# Nanobody design against a phage excisionase

The target was a phage excisionase from Betaproteobacteria, possibly a single domain of the protein. Its site was a largely helical surface with adjoining loops, mixing hydrophobic and charged side chains.

Target sequence: MKWVKLTKYCALSGDTPDAVYAKNRKRIWIEGIHYRKVEDGCIWINIEEVEKWVAQVPVQPQQRHVA

Starting nanobody, a VHH of 126 residues: QVQLVESGGGPVEAGGSLRLSCAASGRGSDIYAMAWFRQAPGKEREFLSVLFRISGYTSIADSVKGRFTMSRDPAKITVYLQMNGLKPEDTAVYYCAAVRRRGPLNVRSDSYWSDWGQGTQVTVSS

The predicted pose of the binder on its target:
């Protein structure tokens, strides 16, 4: 399953809701990529994108613009 | 506590293939991710791949991309490393690692991983 409610994500991963809110607020996670706020007011987490983010090595700053 | 046991290592000729296995026992259901590392004599431990249990997503280090593939047995907490096109420079002790909860970011650092197997030797001869 790619998208899960925040509470299920926390149960599966051991993350906490407050840690998720902080990452979203600081734009460490991006709405539409790692999470979405849906019509019912719940936050849904894209588990695959979060795991890709966890797996990333530090990215060097980009020096050129992509057209 | 999770116990990890690697198997499938051994001698192999250059160009050959091996499949390593890592079986988790104990509290394996608590595992969030598993990884393969290797350490050649006189070198630092090198990250090879990671597999996340929830989604099955895998990531492979660039140095072995196209030759090594990580996978899992969906029925049990076992991961595999399929190694093709083996070269003498792949000679190393191969380690399985696990983490039970999501922690600090950097799966490529060996300090991220809380549980380690004893390793299995792979020796590639020409």
């Amino acid at each position: 399953m790619k998208w899960v409610k925040l509470t299920k994500y926390c149960a599966l991963s051991g993350d906490t809701p407050d840690a998720v809110y902080a990452k979203n607020r600081k734009r460490i996670w991006i709405e539409g990529i790692h999470y979405r706020k849906v019509e019912d007011g719940c936050i849904w987490i894209n588990i695959e994108e979060v795991e890709k983010w966890v797996a990333q090595v530090p990215v060097q700053p980009q020096q050129r613009h992509v057209a | 506590q999770v116990q990890l046991v690697e198997s499938g290592g051994g001698p192999v000729e250059a160009g050959g293939s091996l499949r390593l296995s890592c079986a988790a026992s104990g509290r394996g259901s608590d595992i969030y991710a598993m990884a393969w590392f290797r350490q050649a004599p006189g070198k630092e431990r090198e990250f090879l791949s990671v597999l996340f249990r929830i989604s099955g997503y895998t990531s492979i280090a660039d140095s072995v991309k196209g030759r090594f593939t990580m996978s899992r047995d969906p029925a049990k907490i076992t991961v595999y490393l399929q190694m093709n096109g083996l070269k003498p420079e792949d000679t190393a002790v191969y380690y399985c690692a696990a983490v039970r909860r999501r922690g600090p970011l950097n799966v490529r650092s060996d300090s991220y991983w809380s549980d380690w197997g004893q390793g299995t030797q792979v020796t590639v001869s020409s």

All structures and outcomes here were computed, and none was confirmed by experiment. Residues are numbered sequentially along each chain, without an antibody scheme.

At the start, the binder's CDR2 lay against the target's helices through Phe52, Ile54, Ser55 and Tyr57. Tyr32 of CDR1 and Arg101 and Arg102 of CDR3 met the target from Ser13 to Asp15, while Leu105 and Val107 of CDR3 sat around target Val54. Each design was made from the best one so far, the incumbent, and compared with it.

## 1. Y32H+V50K

The Y32H+V50K variant was predicted to bind the target less avidly than the starting design, which remained the incumbent. Binder Tyr32 had rested against target Ser13, and Val50 in CDR2 had grazed target Ala55. The variant could not be placed reliably. Either the smaller ring or the new charge at the interface edge may have been responsible.

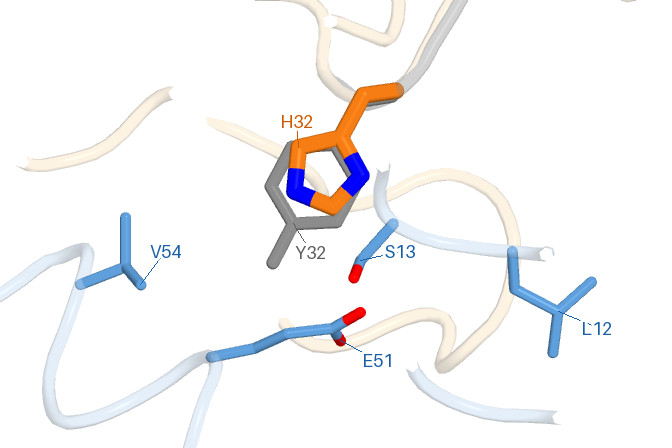
Y32H laid onto the earlier pose, with the old side chain gray, the new one orange and target Leu12, Ser13, Glu51 and Val54 blue. The close-ups each come from a single predicted structure, whose polar contacts are dashed; some don't hold up in repeat predictions, and the text doesn't count them.

## 2. I54S+N106S

The modeled complex suggested that I54S+N106S greatly tightened binding relative to the incumbent, and both changes were carried forward. Binder Ile54 had leaned on target Leu12 and Ile47, whereas serine only brushed these and Glu51. In CDR3, Asn106 had lacked a steady partner, but Ser106 hydrogen-bonded to the backbone of target Val57 and lay against Val59. A short hydroxyl side chain anchoring CDR3 to this target loop was a plausible source of the gain, although neither change was tested alone.

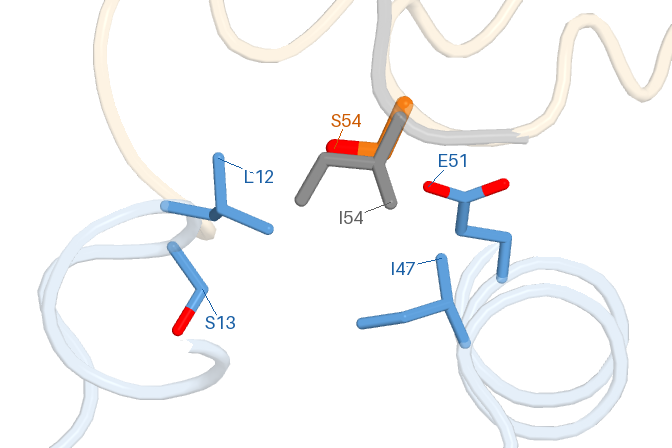
I54S beside target Leu12, Ser13, Ile47 and Glu51.

## 3. F52M+S55R

The model suggested that F52M+S55R left affinity far lower than before. Binder Phe52 had covered target Glu51, Val54 and Ala55, while binder Ser55 had sat against target Glu48 and hydrogen-bonded to Glu51. No dependable arrangement emerged for the variant. Arginine might seem a natural partner for those glutamates, but it may have been too long for the space, and flexible methionine may have replaced the flat ring poorly.

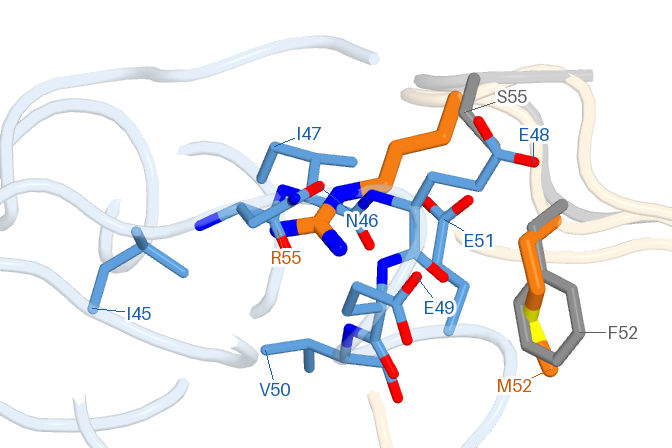
F52M+S55R laid onto the earlier pose, near target Ile47, Glu48 and Glu51.

## 4. F52H+R101F

The F52H+R101F variant was predicted to bind the target much worse than the incumbent. Binder Arg101 had only skimmed target Ser13 and Gly14, whereas binder Phe52 had been seated on the helix bearing target Val54 and Ala55. The variant's placement was uncertain. A polar histidine over that nonpolar patch was the more obvious suspect, though the CDR3 change could have contributed.

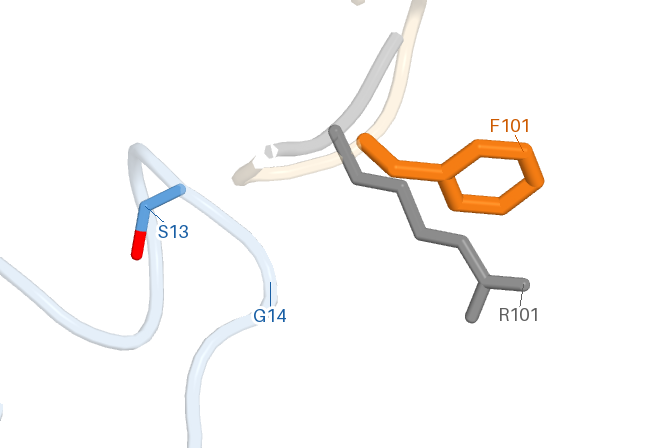
R101F superimposed on the earlier pose, with target Ser13 and Gly14.

## 5. S54W+R102S

With the incumbent as the baseline, S54W+R102S kept predicted affinity about level, and the pair was not retained. Where binder Ser54 had made glancing contact, tryptophan spread across target Val4, Lys8, Tyr9, Leu12 and Ile47. Binder Ser102 kept the main-chain hydrogen bond to target Ser13, but lost arginine's salt bridge to Asp15, its contact with Val54 and its proximity to the like-charged Lys23. Elsewhere, binder Arg108 gained a hydrogen bond to the backbone of target Ala55. Gains and losses may have cancelled, or neither change may have mattered much.

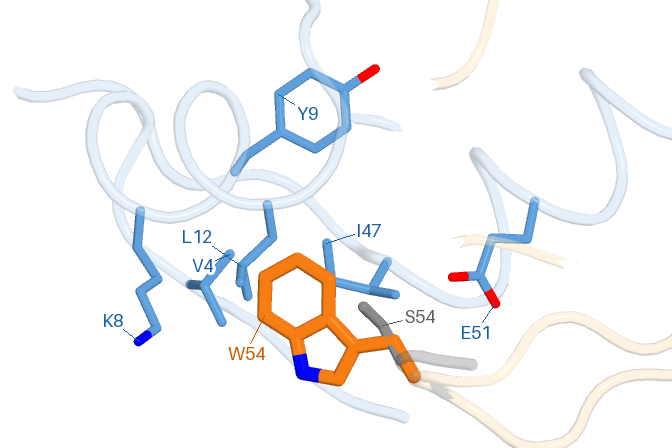
S54W among target Val4, Lys8, Tyr9, Leu12 and Ile47.

## 6. Y57S+V107G

The Y57S+V107G variant was expected to bind far less avidly than the incumbent. Binder Tyr57 had lain along target Glu51 and Lys52, and binder Val107 had lightly touched target Val54 and Ala55. With both trimmed, the model found no convincing fit. An aromatic ring can cover the aliphatic stems of charged residues, so lost packing was a reasonable explanation, though each change's share was unknown.

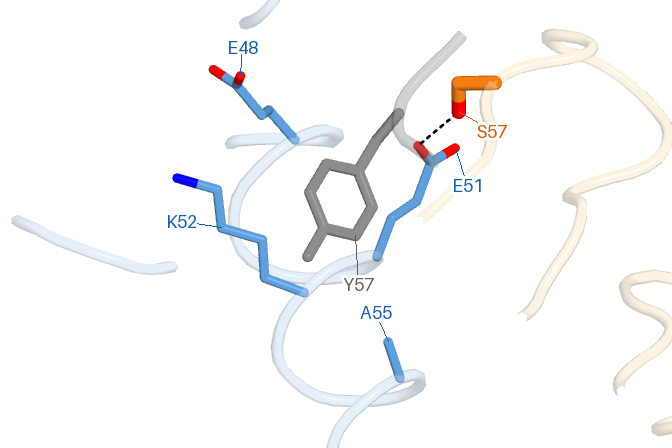
Y57S with target Glu48, Glu51, Lys52 and Ala55.

## 7. Y32Q

The modeled complex suggested that Y32Q sharply loosened binding compared with the incumbent. The binder's tyrosine had pressed against target Ser13, and with glutamine there the nanobody had no well-defined position. This single change showed how much a modest-looking CDR1 contact could matter. Glutamine can still form hydrogen bonds, so the missing feature was probably the broad, rigid ring.

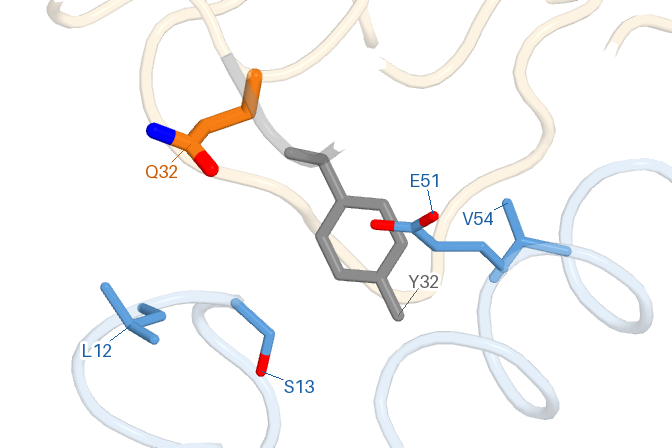
Y32Q near target Leu12, Ser13, Glu51 and Val54.

## 8. S55D

The model suggested that S55D left affinity much lower than before. The hydroxyl of binder Ser55 had bonded to target Glu51, right beside Glu48. The variant gave no trustworthy contacts, but the chemistry offered a likely reason. A charged aspartate side chain cannot donate that hydrogen bond, and it would bring extra bulk and negative charge up against the target's carboxylates.

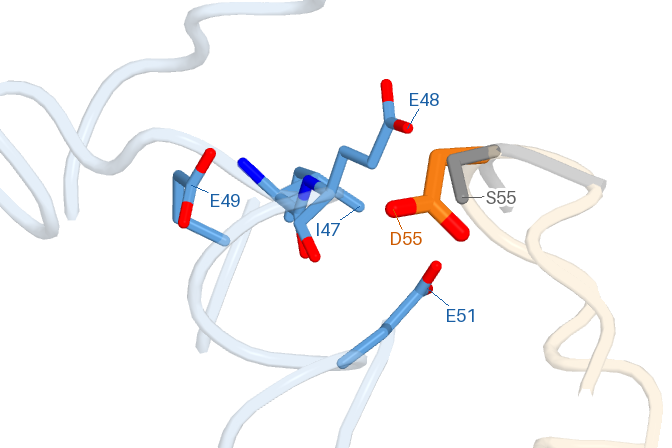
S55D laid onto the earlier pose, beside target Ile47, Glu48, Glu49 and Glu51.

## 9. Y32Q+S59G

The Y32Q+S59G variant was expected to bind far worse than the incumbent. It again removed the binder's ring from target Ser13, this time along with the side chain of CDR2 Ser59, which had just reached target Ala55. The binding mode was unresolved. Y32Q alone had already caused a large predicted loss, and the glycine evidently did not rescue it.

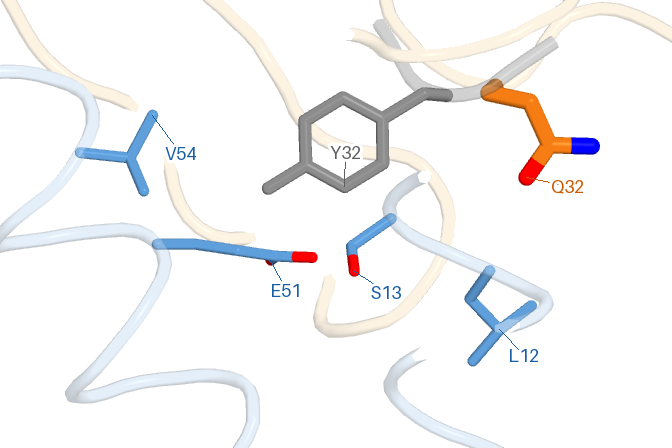
Y32Q with target Leu12, Ser13, Glu51 and Val54.

## 10. L105G

Against the incumbent, L105G raised predicted affinity, and it was carried forward. By this stage binder Leu105 no longer sat on target Trp53 and Val54, as it had at the start, and merely grazed target Val57. Glycine did the same, so that contact did not explain the gain. Glycine's wider range of backbone angles may have let CDR3 settle more comfortably.

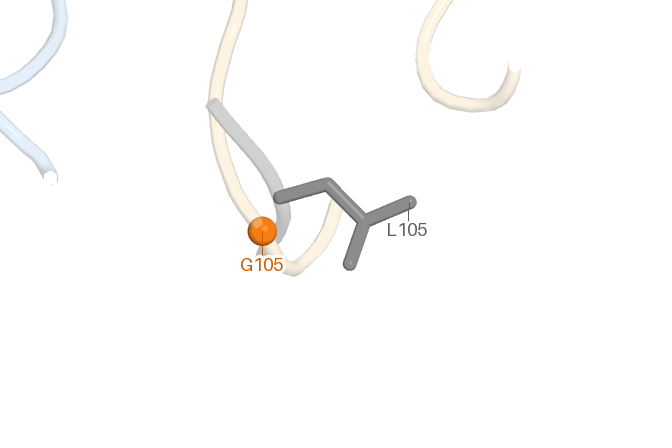
L105G, with no target residue close enough to draw.

## 11. G105A

The G105A variant was predicted to bind less avidly than the new incumbent, so glycine stayed. Binder Ala105 made the same faint contact with target Val57. Both leucine and the much smaller alanine had now fared worse than glycine, which hinted that the loop favored a conformation hindered by even a methyl group.

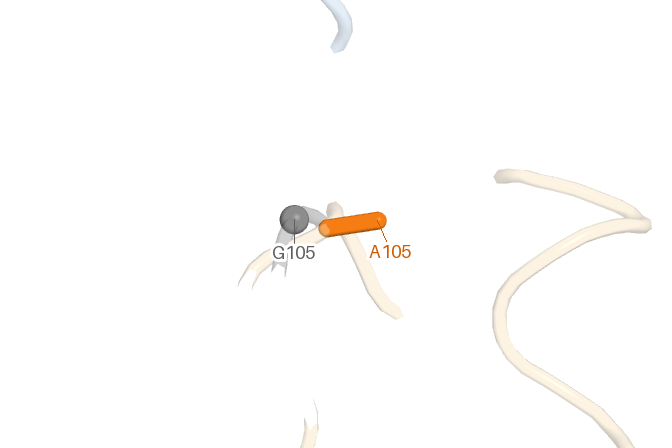
G105A, with no target residue near enough to appear.

## 12. F52W+S55Y

The modeled complex suggested that F52W+S55Y greatly weakened binding relative to the incumbent. Binder Phe52 had fitted against target Glu51, Val54 and Ala55, and binder Ser55 had by now engaged target Glu51 through both backbone and side chain. The enlarged CDR2 could not be positioned with any certainty. Crowding against the helix seemed likely, from either ring or both.

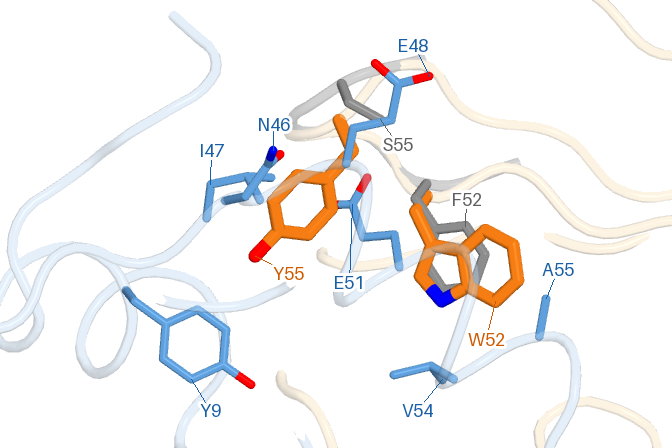
F52W+S55Y overlaid on the earlier pose, near target Ile47, Glu48, Glu51, Val54 and Ala55.

## 13. S55T+S106F

According to the model, S55T+S106F left affinity far below the incumbent's. Both binder serines had been hydrogen-bonded, Ser55 to target Glu51 and Ser106 to the backbone of target Val57, and no reliable complex emerged without them. Threonine kept a hydroxyl but added a branch close to the helix, while phenylalanine had no hydroxyl to offer. Either could have done the damage.

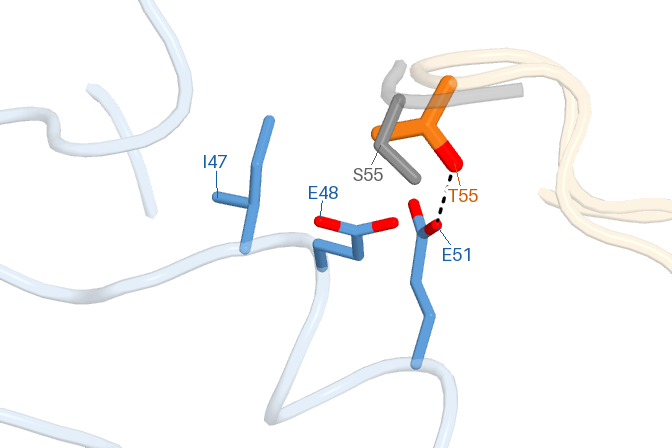
S55T beside target Ile47, Glu48 and Glu51.

## 14. Y57W

The Y57W variant was predicted to bind about as well as the incumbent, which kept its place. Binder Trp57 preserved tyrosine's contacts with target Glu51 and Lys52 and extended to Glu48 and Ala55. Meanwhile binder Ser55 lost its backbone hydrogen bond to target Glu51, perhaps offsetting the wider coverage. The position appeared to accept a larger aromatic ring without profiting from it.

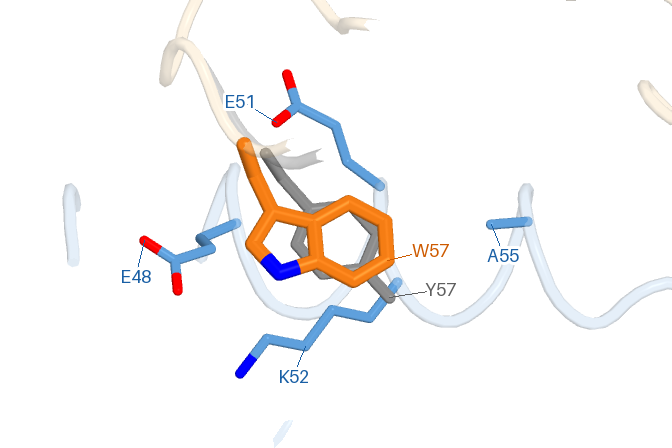
Y57W with target Glu48, Glu51, Lys52 and Ala55.

## 15. Y32E

Relative to the incumbent, Y32E lowered predicted affinity steeply. Binder Tyr32 had still been resting on target Ser13, and the glutamate variant had no clear orientation on the target. Repulsion from target Glu51 might have contributed, but neutral glutamine had also done badly, making loss of the tyrosine ring the simpler explanation for both.

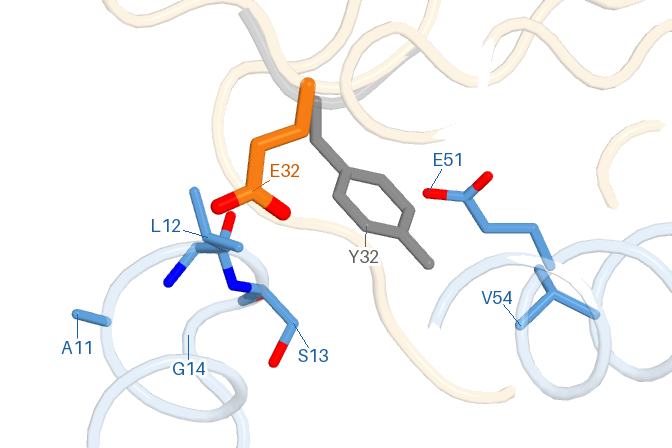
Y32E laid onto the earlier pose, near target Leu12, Ser13, Gly14 and Glu51.

## 16. R102V+P104S

The R102V+P104S variant was expected to bind more avidly than the incumbent, and it took over. Binder Val102 retained the main-chain hydrogen bond with target Ser13 and the contact with Val54, and it nestled against Ser13 and Asp15. Arginine's salt bridge to target Asp15 disappeared, but so did its unfavorable approach to target Lys23. Binder Ser104 brushed target Val57, where proline had made no lasting contact.

Compact valine may have supplied packing that the earlier serine at 102 lacked, while removing proline may have relaxed CDR3. The two contributions could not be separated.

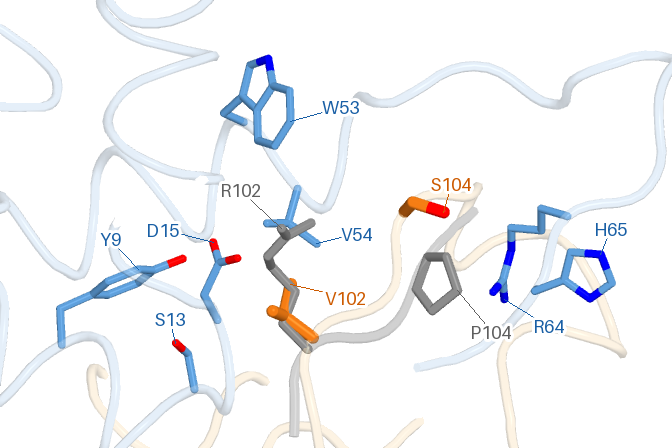
R102V+P104S among target Tyr9, Ser13, Asp15, Trp53 and Val54.

## 17. Y32H+S111D

The modeled complex suggested that Y32H+S111D severely loosened binding versus the incumbent. Binder Tyr32 had lain against target Ser13, and Ser111 in CDR3 had made marginal contact with target Arg64. Aspartate could in principle pair with that arginine, but the variant's geometry was too uncertain to tell. The earlier losses at position 32 made histidine the likelier cause, although it was never tested alone.

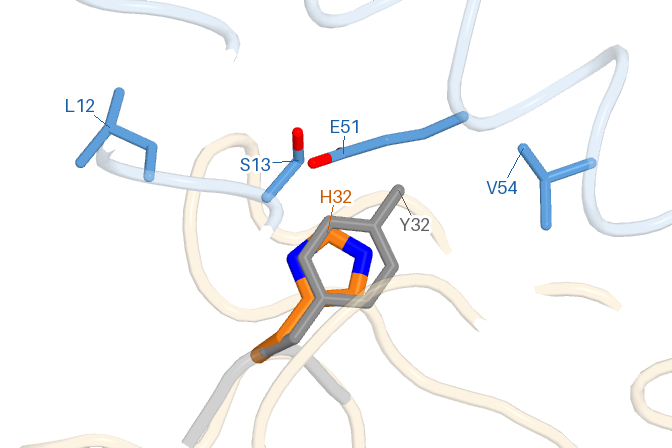
Y32H with target Leu12, Ser13, Glu51 and Val54.

## The best design and what the target wanted

Design 16 was the best overall, carrying I54S+R102V+P104S+L105G+N106S. It was predicted to bind far better than the starting nanobody, and its interface was modeled with confidence.

Final sequence: QVQLVESGGGPVEAGGSLRLSCAASGRGSDIYAMAWFRQAPGKEREFLSVLFRSSGYTSIADSVKGRFTMSRDPAKITVYLQMNGLKPEDTAVYYCAAVRRVGSGSVRSDSYWSDWGQGTQVTVSS

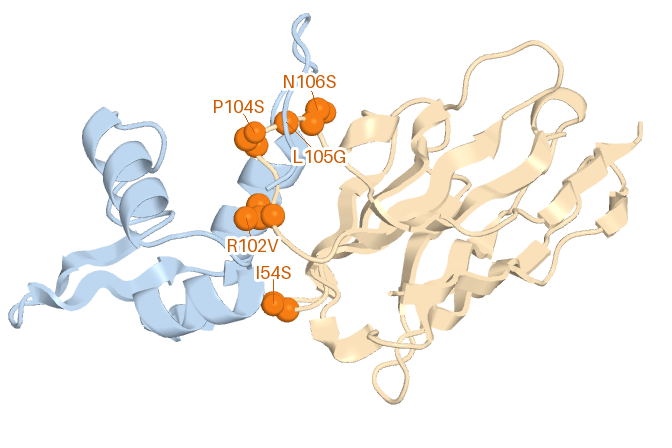
The whole final complex, with the target pale blue, the binder pale orange and side chains that differ from the start as orange spheres.

The predictions favored keeping the binder's aromatic contacts: Tyr32 against target Ser13, Phe52 over target Glu51, Val54 and Ala55, and tyrosine or tryptophan at 57 along target Glu51 and Lys52. They also favored serine, a small neutral hydrogen-bond donor, at binder position 55, facing target Glu51. Single changes supported the preferences for Tyr32 and Ser55, whereas the case for Phe52 rested on paired changes.

In CDR3 they favored glycine at 105 and, on paired evidence, a compact valine at 102 with its backbone bonded to target Ser13, serine at 104, and serine at 106 bonded to the backbone of target Val57. Binder Arg101 added a hydrogen bond to the backbone of target Gly14, and binder Val107 rested on target Ala55.

The changes to avoid, by these predictions, were replacing binder Tyr32 or Phe52, putting charge or bulk at 55, trimming 57 and 107 together, and restoring a side chain at 105. Designs with broader tryptophan contacts at 54 or 57 brought no net gain. Overall, the predictions favored a binder that held on to its CDR1 and CDR2 rings and met the target's loops with small CDR3 side chains and hydrogen bonds to the backbone.